# Mutating a nanobody against a Novosphingobium Hpt domain

The target was an Hpt domain-containing protein from Novosphingobium, possibly one domain of a longer chain.

Target sequence: MAYLGEAIDAHLVRALGDDPELRRELRRAFLDSALAALDLMQRARCDANWRQAAERLKGLAATFHGDELITLADEAIAGVPGDPAIVRRIRRLLDEIDPAA

Starting nanobody: QVQLVESGGGSVQAGGSLRLSCAASGQTSSIRIIGWFRQAPGKEREGVAALLIMIDFPYYADSVKGRFTVSLDNAKNTVYLQMNSLKPEDTALYYCAAQLEGITSPTDENDYDYWGQGTQVTVSA

A model of the two together, with the target as the first chain:
């Protein structure tokens, strides 16, 4: 099973070629955006805000072909708004990504 | 299921500026990348710029870096291409295009699913 960071990097190499600096910039931009979306999920005060943030996370994951993150985002969208278990699972997955690597 | 309409083309003297618009309609929430392409007479169509929508991240071909800027207006579902310091070599029919499948090549036209009809840009010496 490929880790999230490895899956994203493999796709970026196929799409953009061997440009490590560009890959690093994109990985950092992805991680920053995904962590911001996860923070919005954690702070959501209503079901609509929870789902909006989870949909954003899904869109980010789809953009970078992060299949495992897409699956977790879908679980968050379909599940109970505010569920701390899905937030912990998503955070663990995002923690695999080293923006400096 | 996505329609793209370019506007803002025209004629300008070298050194001038133009701003192109790419207005998107339909299932716009599925768009991952908007790309700008151009085709000069007798040449192959080439990618000049792209915007990764979800992270607001621009990509530019070397020939336009520092002169062209892409940006997004979410409220209008519109991507702009600001073209400054225009040169006669920039004369071309400009197209916007959309990728819905995530990042593939931002400059490979074969990876774009939907295309506009194009807007003409003419730069005179």
């Amino acid at each position: 099973m490929a880790y999230l960071g490895e899956a994203i990097d493999a796709h970026l190499v196929r799409a953009l070629g061997d440009d490590p600096e560009l890959r690093r910039e994109l990985r950092r931009a992805f991680l920053d955006s995904a962590l911001a979306a996860l923070d919005l999920m954690q702070r959501a005060r209503c079901d609509a805000n929870w789902r909006q943030a989870a949909e954003r996370l899904k869109g980010l994951a789809a953009t970078f072909h992060g299949d495992e993150l897409i699956t977790l985002a879908d679980e968050a969208i379909a599940g109970v708004p505010g569920d701390p278990a899905i937030v912990r699972r998503i955070r663990r997955l995002l923690d695999e990504i080293d923006p400096a690597a | 299921q996505v329609q793209l309409v370019e506007s803002g083309g025209g004629s300008v003297q070298a050194g001038g500026s133009l701003r192109l618009s790419c207005a998107a309609s339909g299932q716009t929430s599925s768009i991952r990348i908007i790309g700008w392409f151009r085709q000069a007479p007798g040449k192959e169509r080439e990618g000049v710029a792209a915007l990764l929508i979800m992270i607001d991240f621009p990509y530019y071909a070397d020939s336009v870096k520092g002169r062209f800027t892409v940006s997004l207006d979410n409220a209008k579902n519109t991507v702009y291409l600001q073209m400054n310091s225009l040169k006669p070599e920039d004369t071309a029919l400009y197209y916007c295009a959309a990728q819905l499948e995530g990042i593939t090549s931002p400059t490979d036209e074969n990876d774009y699913d939907y295309w506009g009809q194009g807007t003409q840009v003419t730069v005179s010496a």

The site was mostly helical, spanning target residues H11 to S33 and R56 to F64, plus the loop residue H65. Numbering is sequential along each chain and follows no antibody scheme. All structures and binding outcomes here were predicted by computer, and none was measured.

Each round mutated the current lead, initially the starting nanobody, and was compared with it. Mutated positions always belong to the nanobody.

## Round 1

I55L in CDR2 was paired with I103V in CDR3. I55 had touched target A29 and F64, while I103 packed against T63 and F64 and made backbone hydrogen bonds with T63 and H65. Predicted affinity held level, so the lead stayed. L55 traded A29 for L26, F30 and L60, while V103 lost F64 and the H65 bond, so gains and losses may have cancelled.

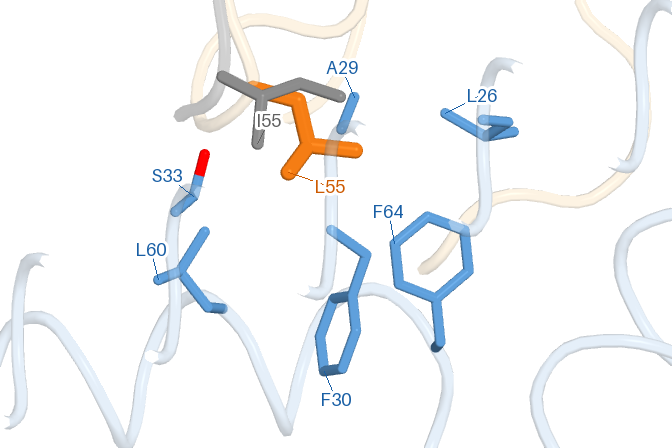
I55L near target L26, A29, F30, L60 and F64, with the old side chain gray, the new one orange and target residues blue. Each close-up shows one of several predicted models, with close polar atoms joined by dashes; the text follows the consensus of the predictions, so the two can differ.

## Round 2

R32K changed a CDR1 arginine resting on target T63. Computed binding was essentially unchanged, and the mutation was set aside. Lysine kept the positive charge and also reached A62, apparently to little effect.

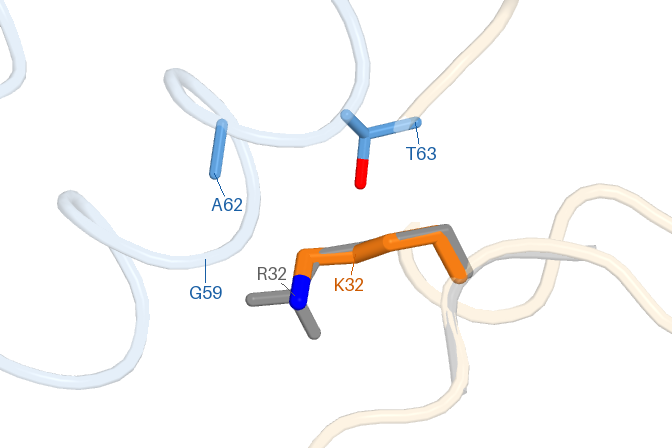
R32K beside target G59, A62 and T63.

## Round 3

R32Y put an aromatic ring in place of the same arginine on target T63. Predicted affinity again stayed level, and the lead remained. Tyrosine touched A62 and T63, though I55 lost A29 and I103 lost F64. Positive charge seemed dispensable here.

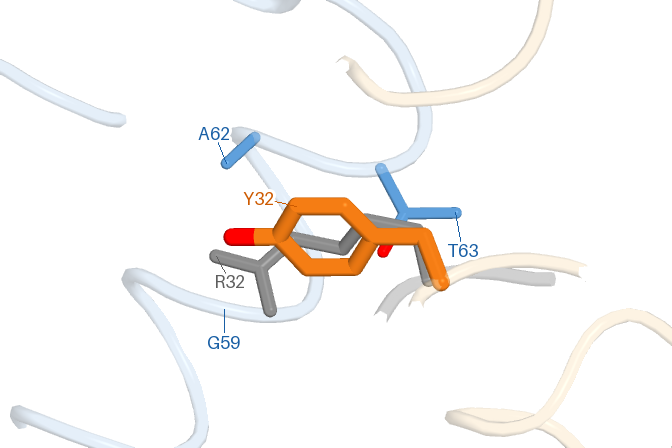
R32Y beside target G59, A62 and T63.

## Round 4

F57M and I103Y replaced the CDR2 ring lying across target L22, E25 and L26 and the isoleucine on T63 and F64. Computed binding went down sharply, and both were discarded. No reliable bound arrangement emerged, so contacts could not show which mutation was responsible.

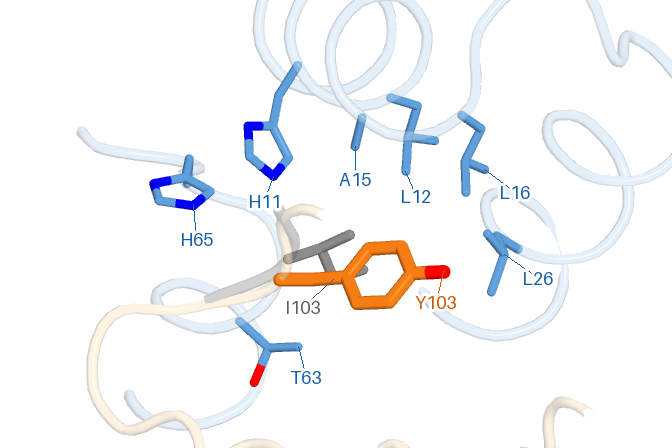
I103Y with target L12, A15, L16, T63 and H65.

## Round 5

M54D came with F57R, both in CDR2. M54 had packed against target R56, G59 and L60, its backbone hydrogen-bonding to R56, while F57 covered L22, E25 and L26. The pair was computed to be strongly unfavorable and was dropped. The model could not place this nanobody with confidence. Burying charges against leucines plausibly cost more than nearby R56 and E25 could repay.

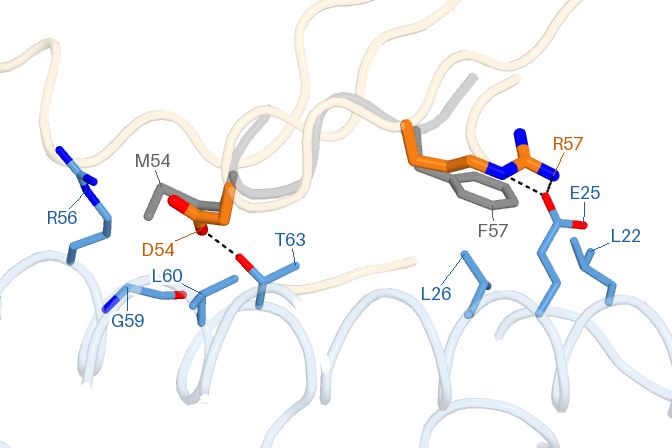
M54D and F57R with target L22, E25, L26, R56 and L60.

## Round 6

I103L altered the isoleucine packed against target T63 and F64. Predicted affinity increased, and this became the current lead. Leucine kept the backbone bonds to T63 and H65 but shifted its packing to A15. Branching farther from the backbone may have helped it reach that helix.

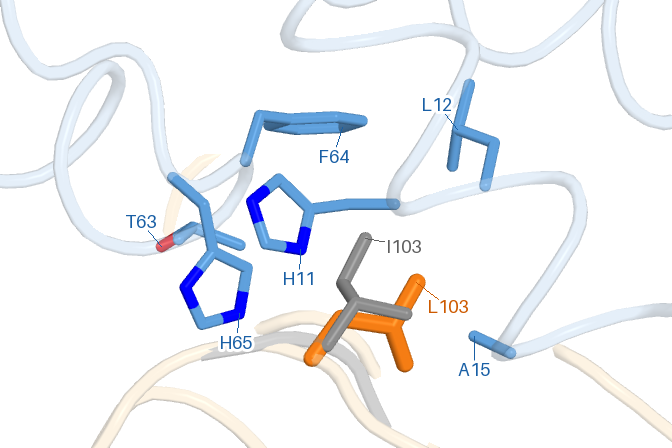
I103L with target A15, T63, F64 and H65.

## Round 7

I55V removed one carbon from the side chain touching target A29 and F64. Computed binding went up, and V55 was carried forward. Its partners were unchanged, so the contacts offered no explanation, although a smaller residue may have fitted with less strain.

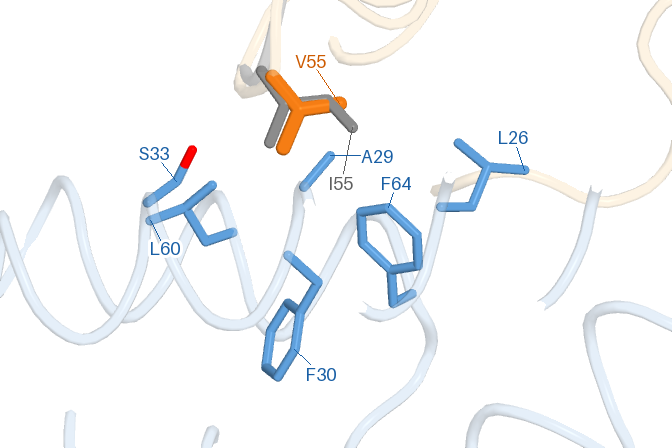
I55V with target A29, F30, L60 and F64.

## Round 8

R32K was combined with P106L in CDR3. In the current lead, R32 only grazed target G59, A62 and T63, and P106 rested on L16. The combination was computed to be favorable, and both were kept. K32 packed against T63, and L106 against L16. The neutral result for R32K in round 2 hinted that replacing the rigid proline mattered more, but P106L was never tested alone.

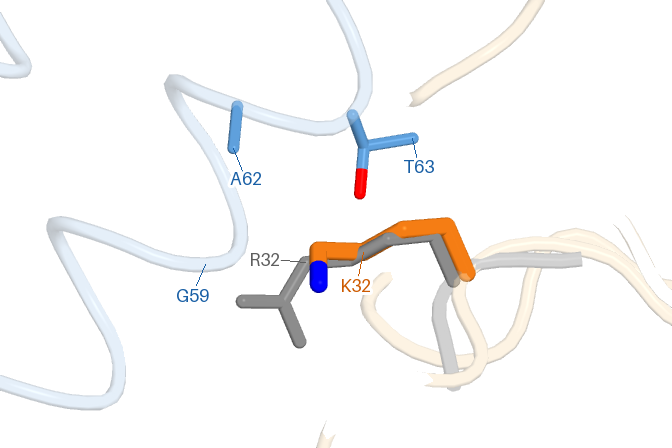
R32K near target G59, A62 and T63.

## Round 9

L52I changed a CDR2 residue on target L26, and T104G removed a CDR3 side chain that brushed A15. Predicted affinity increased, making this the current lead. I52 stayed on L26, and G104 only skimmed R14 and A15. Elsewhere, K32 gained A62, L103 gained F64, and nanobody Y59 took up L16 as L106 left it. The loops may have settled differently, though neither mutation could be credited separately.

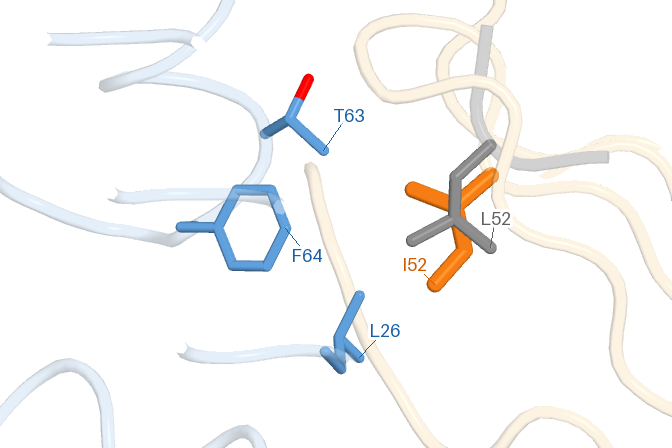
L52I with target L26, T63 and F64.

## Round 10

F57Y and L106Y introduced tyrosines. F57 had covered target L22, E25 and L26, while L106 packed on A15 and shared a backbone hydrogen bond with it. Computed binding went down steeply, and the pair was rejected. Y57 kept its packing and added a hydrogen bond to E25, but Y106 moved to L16, Y59 lost L16 and L22, and L103 lost F64. The new bond apparently could not offset the disrupted hydrophobic packing.

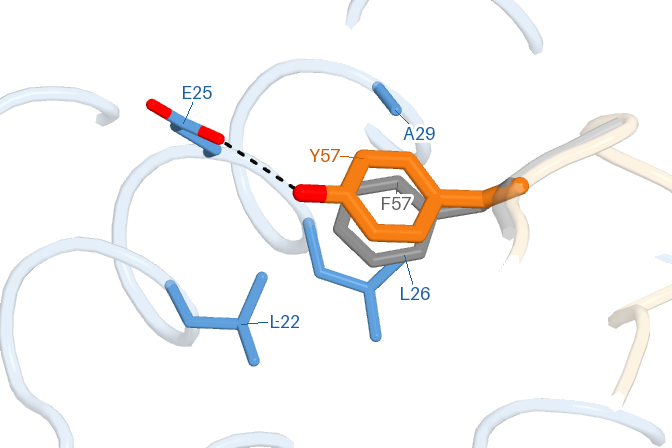
F57Y with target L22, E25, L26 and A29.

## Round 11

K32Y replaced the lysine on target A62 and T63, and S105D replaced a CDR3 serine at the fringe of R14 and A15. Predicted affinity showed no real change, so neither was adopted. Both kept their predecessors' contacts, and D105 formed no salt bridge with R14, perhaps explaining why its charge added nothing evident.

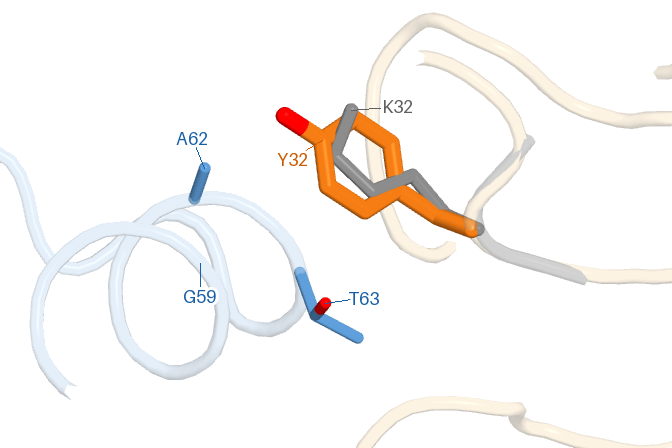
K32Y beside target G59, A62 and T63.

## Round 12

F57L swapped the ring on target L22, E25 and L26 for a smaller aliphatic group. It was computed to be unfavorable and was not kept. L57 no longer reached L22, Y59 lost L16, and L106 shifted from A15 to L16. Hydrophobicity alone seemed insufficient without the ring's breadth.

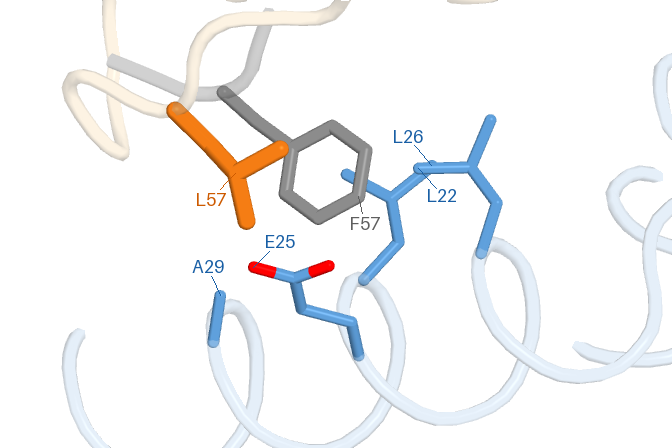
F57L with target L22, E25, L26 and A29.

## Round 13

L103V was paired with D111N, also in CDR3. L103 had packed between target A15 and F64, and D111 formed a salt bridge with R14. Predicted affinity decreased, leaving the lead in place. V103 retained F64 and the backbone bonds but lost A15, N111 merely brushed R14, and Y59 lost L16. Shorter reach, lost charge or both could have been responsible.

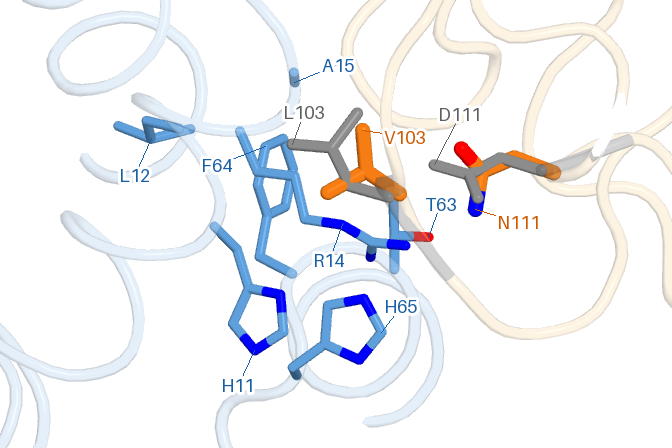
L103V and D111N with target R14, A15, T63, F64 and H65.

## Round 14

K32R restored arginine at the position touching target A62 and T63, while S105A trimmed the serine grazing R14 and A15. Computed binding stayed about level, and the lead stood. R32 kept only T63, and A105 packed against R14. Both positions appeared tolerant.

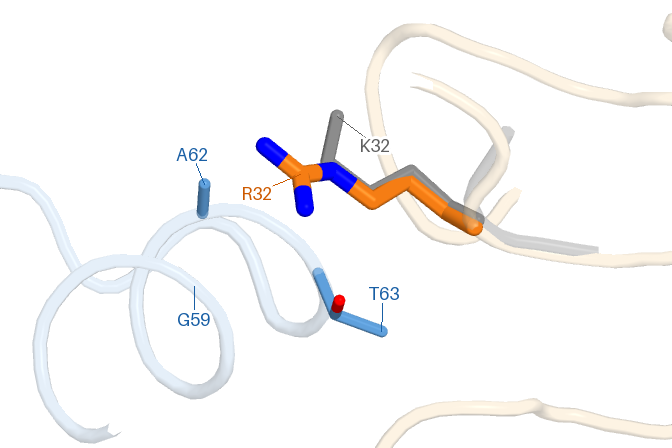
K32R beside target G59, A62 and T63.

## Round 15

V55I and L106P returned the valine on target A29 and F64 and the leucine on A15 to their starting identities. Computed binding went down, and both reversions were dropped. I55 kept only F64, P106 moved to L16, Y59 lost L16 and L103 lost A15. The backbone bond from position 106 to A15 also vanished, consistent with proline lacking an amide hydrogen, though either mutation could have contributed to the decline.

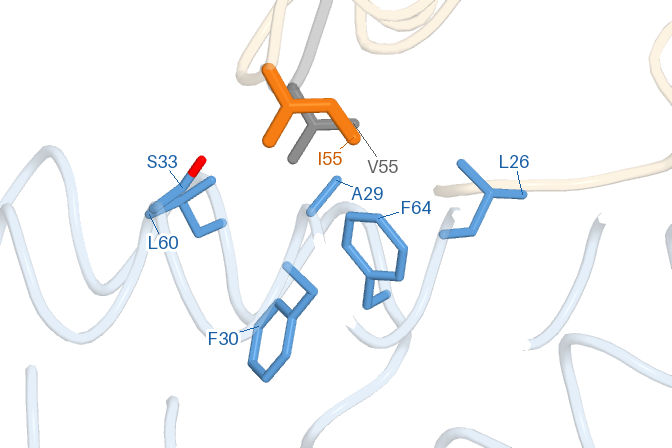
V55I with target A29, F30, L60 and F64.

## Round 16

I52F enlarged the residue on target L26, while F57T shrank the one across L22, E25 and L26. This combination was computed to be unfavorable and was discarded. F52 added F64, and L103 and L106 picked up L12 and L16, respectively. However, T57 missed L22, K32 lost A62, Y59 lost L16 and L103 lost F64. A ring at 52 apparently could not replace one at 57.

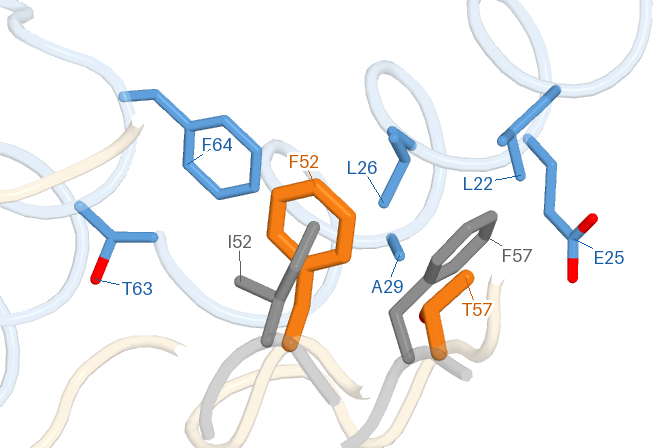
F57T and I52F with target L22, E25, L26 and F64.

## Round 17

G104H and D111L replaced the glycine skimming target R14 and A15 and the aspartate paired with R14. Predicted affinity decreased, so neither was retained. H104 only grazed A15 and H65, and L111 had no persistent target contact. Losing the salt bridge was a plausible cause, as in round 13, but so was losing glycine's flexibility.

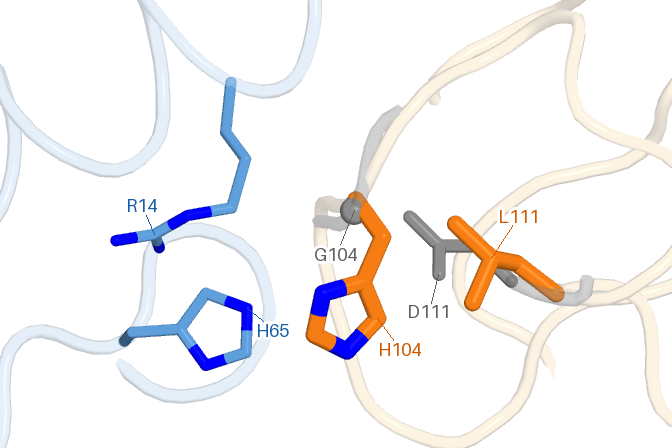
G104H and D111L with target R14 and H65.

## What the target wants

The best design came from round 9 and carried R32K, L52I, I55V, I103L, T104G and P106L. Its predicted affinity was far above the starting nanobody's, and its interface was modelled with confidence.

Final sequence: QVQLVESGGGSVQAGGSLRLSCAASGQTSSIKIIGWFRQAPGKEREGVAALIIMVDFPYYADSVKGRFTVSLDNAKNTVYLQMNSLKPEDTALYYCAAQLEGLGSLTDENDYDYWGQGTQVTVSA

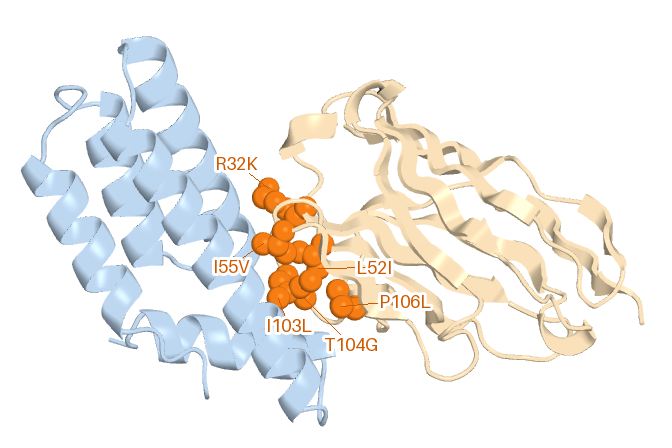
The final complex, with the target pale blue, the nanobody pale orange and side chains differing from the start as orange spheres.

The predictions favored hydrophobic coverage by CDR2: phenylalanine at 57 across target L22, E25 and L26, and compact valine at 55 against A29 and F64. Around them, I52 sat on L26, M54 on R56, G59 and L60, and Y59 on L16 and L22.

In CDR3, they favored leucine at 103, spanning target A15 and F64 with backbone bonds to T63 and H65. The best design also had flexible G104, L106 bonded through its backbone to A15, and acidic D108 and D111 paired with R14, although none of these was tested alone. Nanobody positions 32 and 105 tolerated variety.

The predictions argued against replacing F57, charging positions 54 and 57 together, or pulling Y59 off target L16. Variants with tyrosine at 103 or 106, or without the charge at 111, also lost predicted affinity, though always alongside another mutation.